Design review of a minibinder against glutaredoxin arsenate reductase

A tryptophan on a short helix was the landmark of this site on glutaredoxin arsenate reductase from Pseudomonadota. Beside it lay largely nonpolar strands, bordered by loops bearing acidic residues. All structures here were predicted, and every verdict on binding was computed from them rather than measured.

Target sequence: MNEPHSRNVLFLCTGNSARSVLAEATLNALSGGRFAAYSAGSHPAGRVNPYALELIDGNGWPTEGLRSKSWDEFAAPGAPEMHFIFTVCDAAAGEACPVWLGHPTTAHWGVPDPAAVDGSDVQKRRAFRDAYTALRRRIELFLALPLDKLDAARTRQELAAIPQRADAALQGLGTSQRASHAAGA

Starting binder, 68 residues: SEAARYDSPEARRRFGLQLLDLYLQMEEAARRRRRRGRGRDRDRYYYREDERFMRSLLRFALRILAQA

Folding the sequences together gives this model.
């Protein structure tokens, strides 16, 4: 890869405190400088969730630049232009939508909201670990795409397929473990 | 402050269209979830978060496009 500048990726959710922050930190950590990740919210919580920070710090990744902020910052003068925009705030991941606006660089990668889990610290940490694992798998599949070889239509199709592929891989791992125990499959 | 906007009406339009496309993708996902069975989902507050976010997303997209 001879790209001297990173391409910008924006992760959106409602509060910009959990899922989108996890995604931002993960892509920045895994991209090898190929991408610069950002996050924003429609209704920012104003604070990054402590369980998200704990997880990111536990991976050895920087936390000091992470903020809960309004998506209006990305419409302001001087804001970086986004090459890819992903929503992560909805649990339902869609199959390819037939409505084409001609923009190949967006996808809905929703995962369940870990901040909505009530319970003990252990239950909350488990919810954040699960959301992180789901987002990390989406990001790994994204980073594996041969983006420099895909045309616009193919890029759109590949991005839209990522949530189903990511969830199937994670579900297959969990199902295989249970099936091996119960059925020896 | 206006120099970037004057120089980048195309960038604003691209951003607005990206956001509008995300709204349409989420609208389809929400419609599929409704067909699957409303009363069997974990709780209706997932629907409310999605609806609020989606309305905000559409409004934001349209505001940006209107400024482009």
């Amino acid at each position: 890869m001879n790209e001297p500048h990173s391409r910008n990726v924006l992760f959106l959710c409602t509060g910009n405190s959990a899922r989108s922050v996890l995604a931002e930190a993960t892509l920045n950590a895994l991209s090898g400088g190929r991408f610069a990740a950002y996050s924003a919210g429609s209704h920012p919580a104003g604070r990054v969730n402590p369980y998200a920070l704990e997880l990111i710090d536990g991976n050895g990744w920087p936390t000091e630049g992470l903020r809960s902020k309004s998506w209006d910052e990305f419409a302001a003068p001087g804001a970086p232009e986004m090459h890819f925009i992903f929503t992560v705030c909805d649990a339902a991941a869609g199959e390819a939508c037939p409505v084409w606006l001609g923009h190949p660089t967006t996808a809905h990668w929703g995962v369940p909201d870990p901040a909505a889990v009530d319970g003990s610290d252990v239950q909350k940490r488990r919810a954040f670990r699960d959301a992180y694992t789901a987002l990390r798998r989406r990001i790994e599949l994204f980073l594996a795409l041969p983006l420099d070889k895909l045309d616009a239509a193919r890029t759109r199709q590949e991005l839209a397929a990522i949530p189903q592929r990511a969830d199937a891989a994670l579900q297959g791992l969990g199902t295989s473990q249970r099936a091996s125990h119960a059925a020896g499959a | 402050s206006e120099a970037a906007r004057y120089d980048s009406p195309e960038a604003r339009r691209r951003f607005g269209l990206q956001l509008l496309d995300l709204y349409l993708q989420m609208e389809e996902a929400a419609r599929r979830r409704r067909r699957r069975g409303r009363g069997r989902d974990r709780d209706r507050y997932y629907y409310r978060e999605d609806e609020r976010f989606m309305r905000s997303l559409l409004r934001f997209a349209l505001r940006i496009l209107a400024q482009a």

The binder's first helix crossed the target's strands around Ile85 and Thr106, while its second lay against target Trp71. Each variant was made from the best design so far and compared with it.

(1) Swapping in p.Tyr6Met gave a stronger predicted binder. In the binder's N-terminal loop, tyrosine had made no lasting contact. Methionine rested against target Ala75, Ala79 and Glu81 and formed a backbone-to-backbone hydrogen bond with Ala79. Binder Arg5 and Asp7 also gained hydrogen bonds to the backbone of target Gly78, suggesting that the flexible side chain let the two loops settle together. The swap was carried forward.

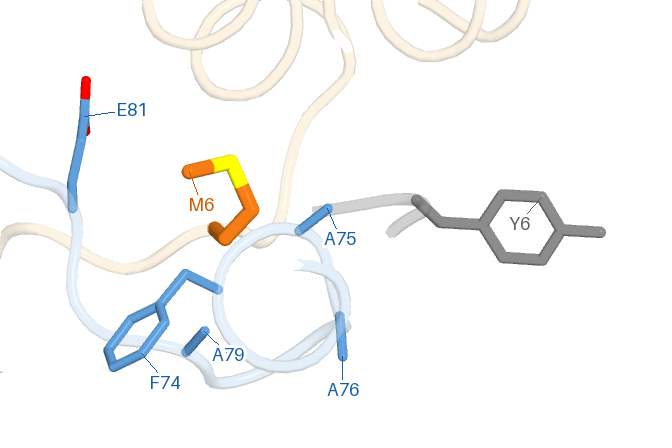
Swap p.Tyr6Met near target Ala75, Ala79 and Glu81, with the old binder laid onto the new pose, the old side chain gray, the new orange and target residues blue. These views use one predicted model apiece and draw its polar contacts as dashes; the discussion ignores those that don't recur across predictions.

(2) Given p.Ser56Asp, expected binding was diminished. Serine, in the second helix, had leaned on target Trp71. Aspartate kept that contact and added a hydrogen bond to target His43, but the cost of stripping water from a carboxylate beside the tryptophan may have outweighed the gain.

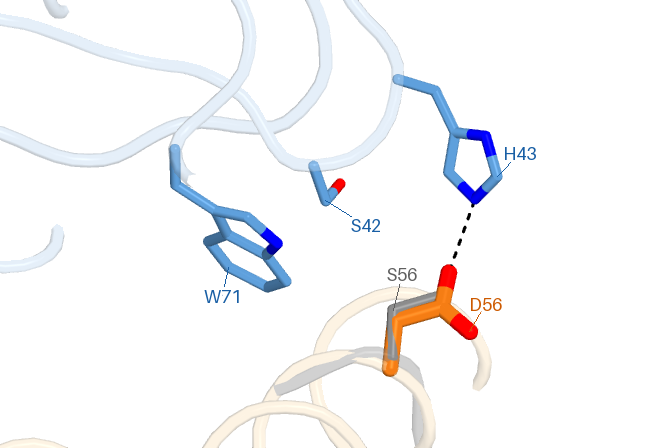
Swap p.Ser56Asp beside target Ser42, His43 and Trp71.

(3) With p.Leu22Ala in place, the binder was predicted to underperform the best design so far. From the first helix, leucine had covered target Ile85, Thr87, Thr106 and Ala107, whereas alanine only grazed the threonines. A methyl group was probably too small to fill the space over these strands.

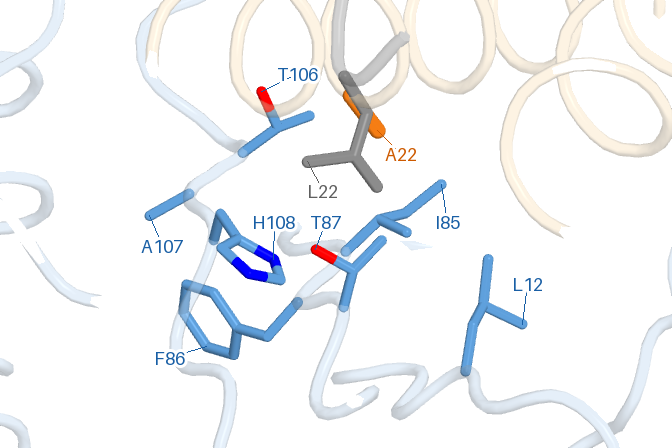
Swap p.Leu22Ala facing target Ile85, Thr87, Thr106 and Ala107.

(4) With p.Arg33Gln, the modelled complex seemed more loosely bound. Arginine, late in the first helix, had formed a salt bridge with target Asp90 and touched Ala92 and Glu95. Neutral glutamine retained only the Ala92 contact. Losing hold of this acidic loop may have mattered in the design as it then stood.

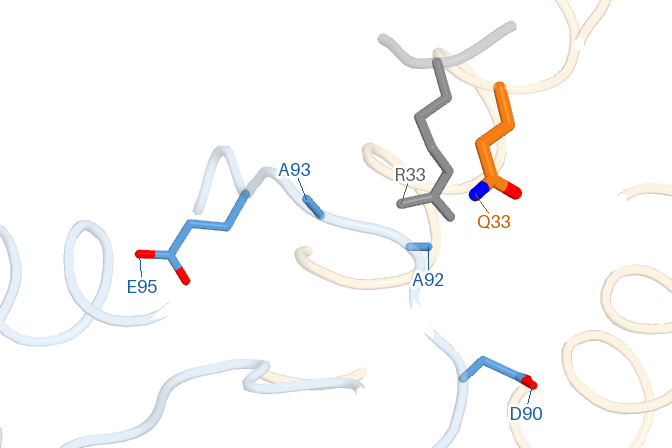
Swap p.Arg33Gln near target Asp90, Ala92 and Glu95.

(5) Swapping in p.Leu24Gly weakened predicted binding. Neither residue at this first-helix position touched the target consistently in this comparison, so direct contacts did not explain the result. Further along, binder Glu28 and Arg32 lost contact with target Cys97. Glycine's flexible backbone may have destabilized the helix.

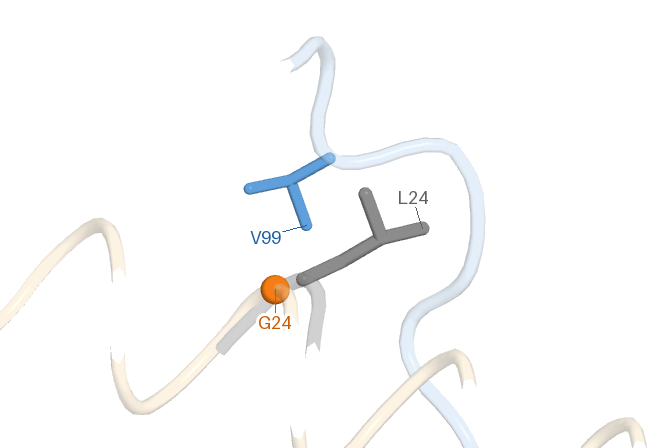
Swap p.Leu24Gly with target Val99.

(6) Given p.Met26Phe, binding was expected to decline. Methionine had reached from the first helix to target Thr87 and His108, while phenylalanine met only His108. The rigid ring presumably followed the strand surface less well than a flexible chain, although both were hydrophobic.

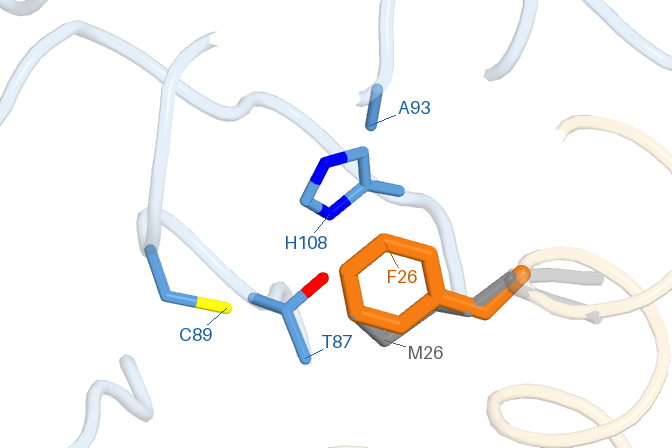
Swap p.Met26Phe near target Thr87, Cys89 and His108.

(7) With p.Leu57Phe in place, the binder fell far below the best design so far in the predictions. Leucine in the second helix had sat against target Trp71. The variant could not be placed reliably on the target, leaving its contacts unknown. Crowding by the larger ring was one possible cause.

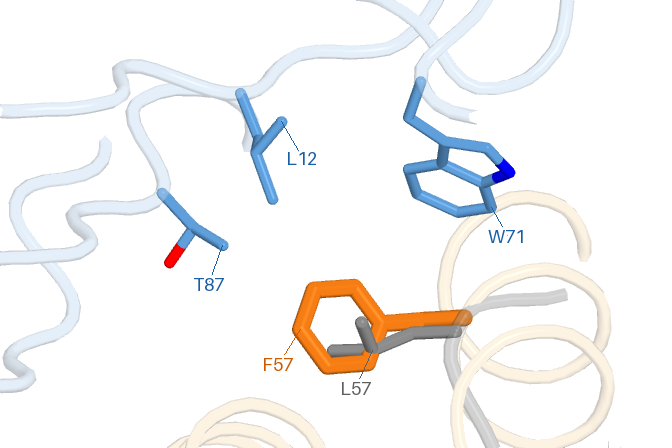
Swap p.Leu57Phe with target Leu12, Trp71 and Thr87.

(8) With p.Arg63His, the computed complex appeared less tightly bound. Arginine, near the end of the second helix, had made a salt bridge with target Asp72, but histidine found no stable partner. Shorter and mostly uncharged at neutral pH, it was probably a poor match for that carboxylate.

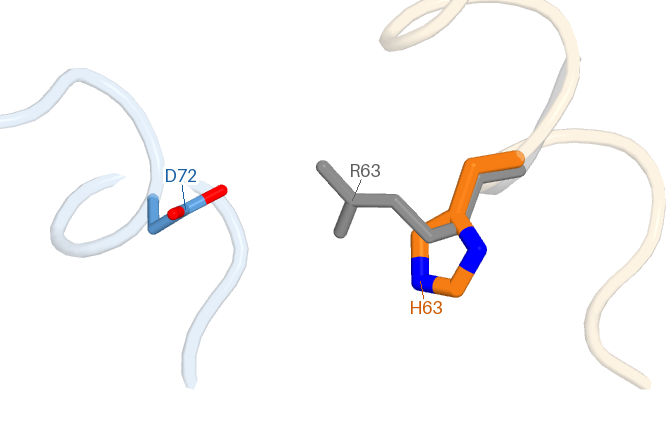
Swap p.Arg63His opposite target Asp72.

(9) Swapping in p.Arg33Tyr left a much weaker predicted binder. Like glutamine, tyrosine kept target Ala92 while giving up the Asp90 salt bridge and the Glu95 contact. Those shared losses could not explain the larger drop, which may have reflected an awkward fit of the aromatic ring beside the acidic loop.

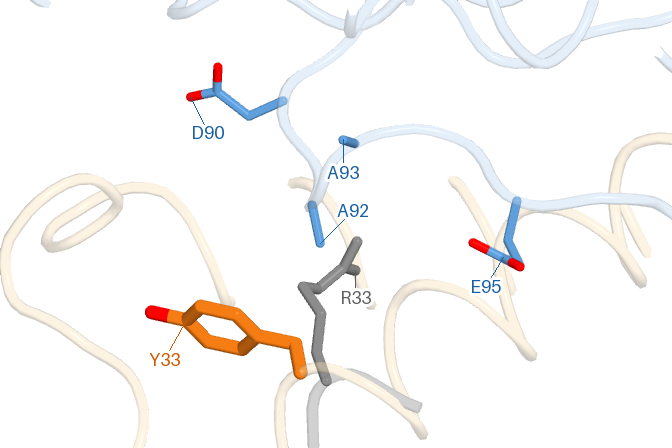
Swap p.Arg33Tyr near target Asp90, Ala92 and Glu95.

(10) Given p.Leu57Lys, expected binding was greatly diminished. Leucine had supplied a nonpolar contact with target Trp71, and with lysine no trustworthy arrangement of the complex emerged. Burying a charge may have been costly. Together with the phenylalanine variant, this suggested a position sensitive to both shape and polarity.

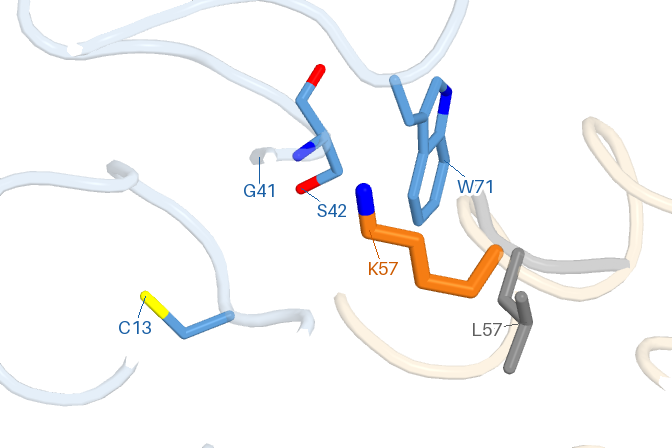
Swap p.Leu57Lys, laid onto the earlier design's pose, near target Cys13, Ser42 and Trp71.

(11) With p.Asp21Ser in place, the binder was predicted to outperform the best design so far. Aspartate in the first helix had formed a salt bridge with target Arg156 and hydrogen bonds to Thr106 and the backbones of Gly102 and His103. Serine kept only the Thr106 bond, and binder Gln25 shifted from target Val99 to Cys97. The contacts alone did not explain the gain, though a small neutral hydroxyl may have been cheaper to bury than a carboxylate. The swap was carried forward.

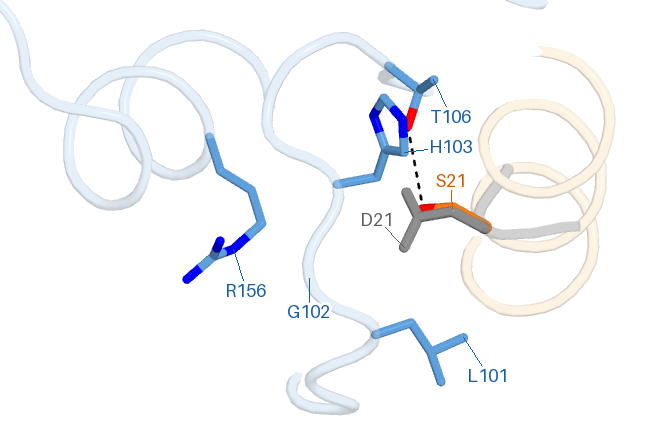
Swap p.Asp21Ser among target Gly102, His103, Thr106 and Arg156.

(12) With p.Ala4Asp, the modelled complex seemed about as tightly bound. In the N-terminal loop, both residues lay against target Glu81 and made a backbone-to-backbone hydrogen bond with it. Aspartate brought like charges close, perhaps tolerably because water screened them and the bond needed no particular side chain. Alanine was retained.

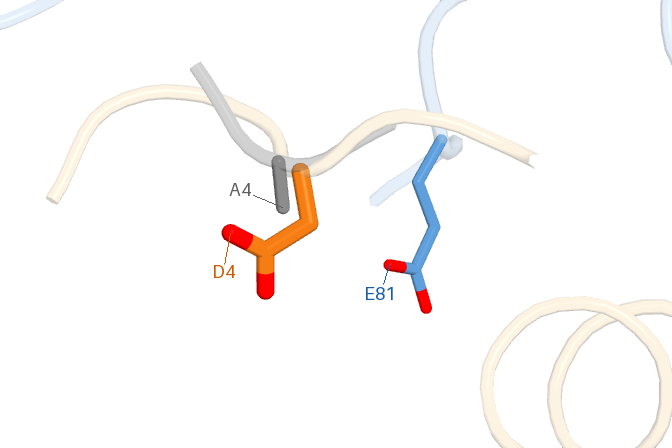
Swap p.Ala4Asp beside target Glu81.

(13) Swapping in p.Arg33Gln, now alongside binder Ser21, left predicted binding about equal. Glutamine again lost the salt bridge to target Asp90 and kept Ala92. This time arginine had no contact with target Glu95 to lose, which may have contributed to the different outcome. The bridge's value apparently depended on the surrounding design, and arginine stayed.

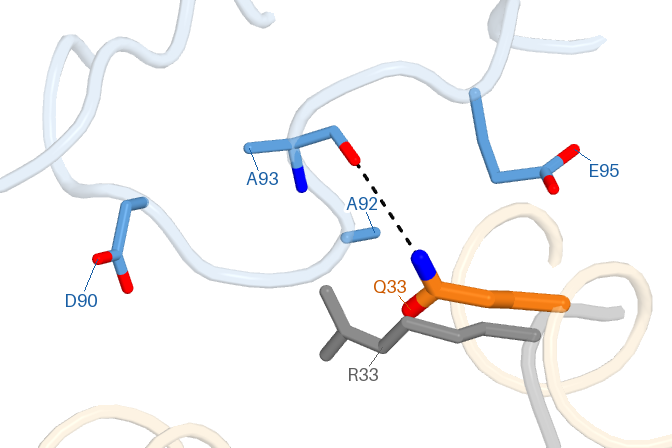
Swap p.Arg33Gln with target Asp90, Ala92, Ala93 and Glu95.

(14) Given p.Phe60Arg, computed binding fell sharply. Phenylalanine in the second helix had lain across target Trp71, Asp72 and Ala75. Arginine still touched Trp71 and gained a salt bridge with Asp72, but lost Ala75. The charge pair seemingly could not replace the ring's broad nonpolar cover of this target helix.

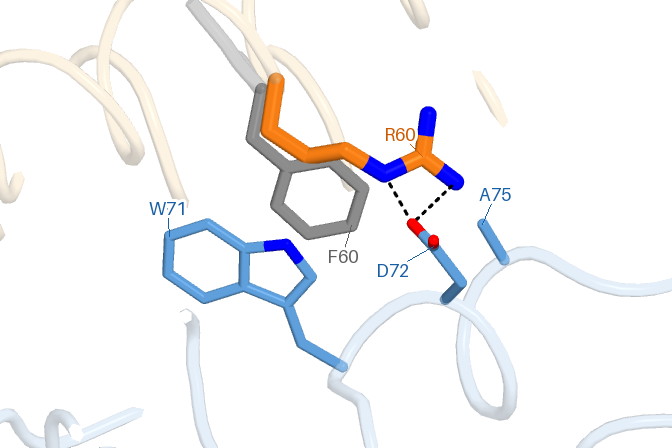
Swap p.Phe60Arg against target Trp71, Asp72 and Ala75.

(15) With p.Phe15Leu in place, the binder roughly matched the best design so far in predicted binding. Phenylalanine, early in the first helix, had contacted target Leu10, Phe74, Ala75 and Ile85, whereas leucine reached only Ala75. New hydrogen bonds to the target's backbone, from binder Arg12 to Ala75 and from binder Ser21 to Leu101 and His103, may have compensated. The swap was not kept.

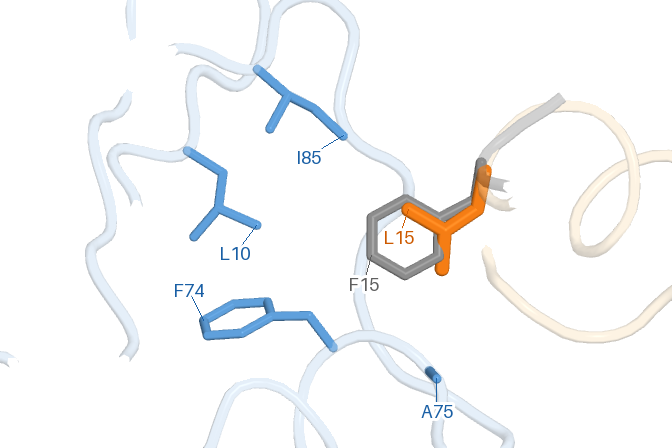
Swap p.Phe15Leu near target Leu10, Phe74, Ala75 and Ile85.

The best design overall was p.Tyr6Met+p.Asp21Ser, which had a confidently modelled interface and better predicted binding than the start.

Final sequence: SEAARMDSPEARRRFGLQLLSLYLQMEEAARRRRRRGRGRDRDRYYYREDERFMRSLLRFALRILAQA

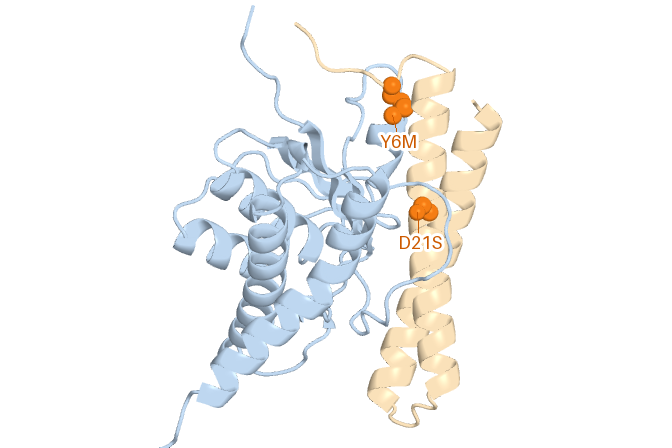
The whole final complex, with the target pale blue, the binder pale orange and the side chains that differ from the start as orange spheres.

For this target, the predictions favored a closely fitted nonpolar core: binder Leu57 and Phe60 against target Trp71, with Leu22 and flexible Met26 over the target's strands. Binder Phe53 and Gln18 also made broad contacts but were never varied, and position 15 accepted either phenylalanine or leucine. Around the core, they favored methionine at binder position 6 beside target Ala79, a small neutral hydroxyl at 21 facing target Thr106, and arginine at 63 opposite target Asp72. Arginine at 33, facing target Asp90, was preferred to glutamine in only one background.

The predictions argued most strongly against a ring or positive charge at binder position 57, arginine at 60 and tyrosine at 33. They also disfavored alanine at 22, glycine at 24, a rigid ring at 26 and aspartate at 56. Every charge introduced beside target Trp71 lowered predicted binding, even when it brought a new hydrogen bond or salt bridge.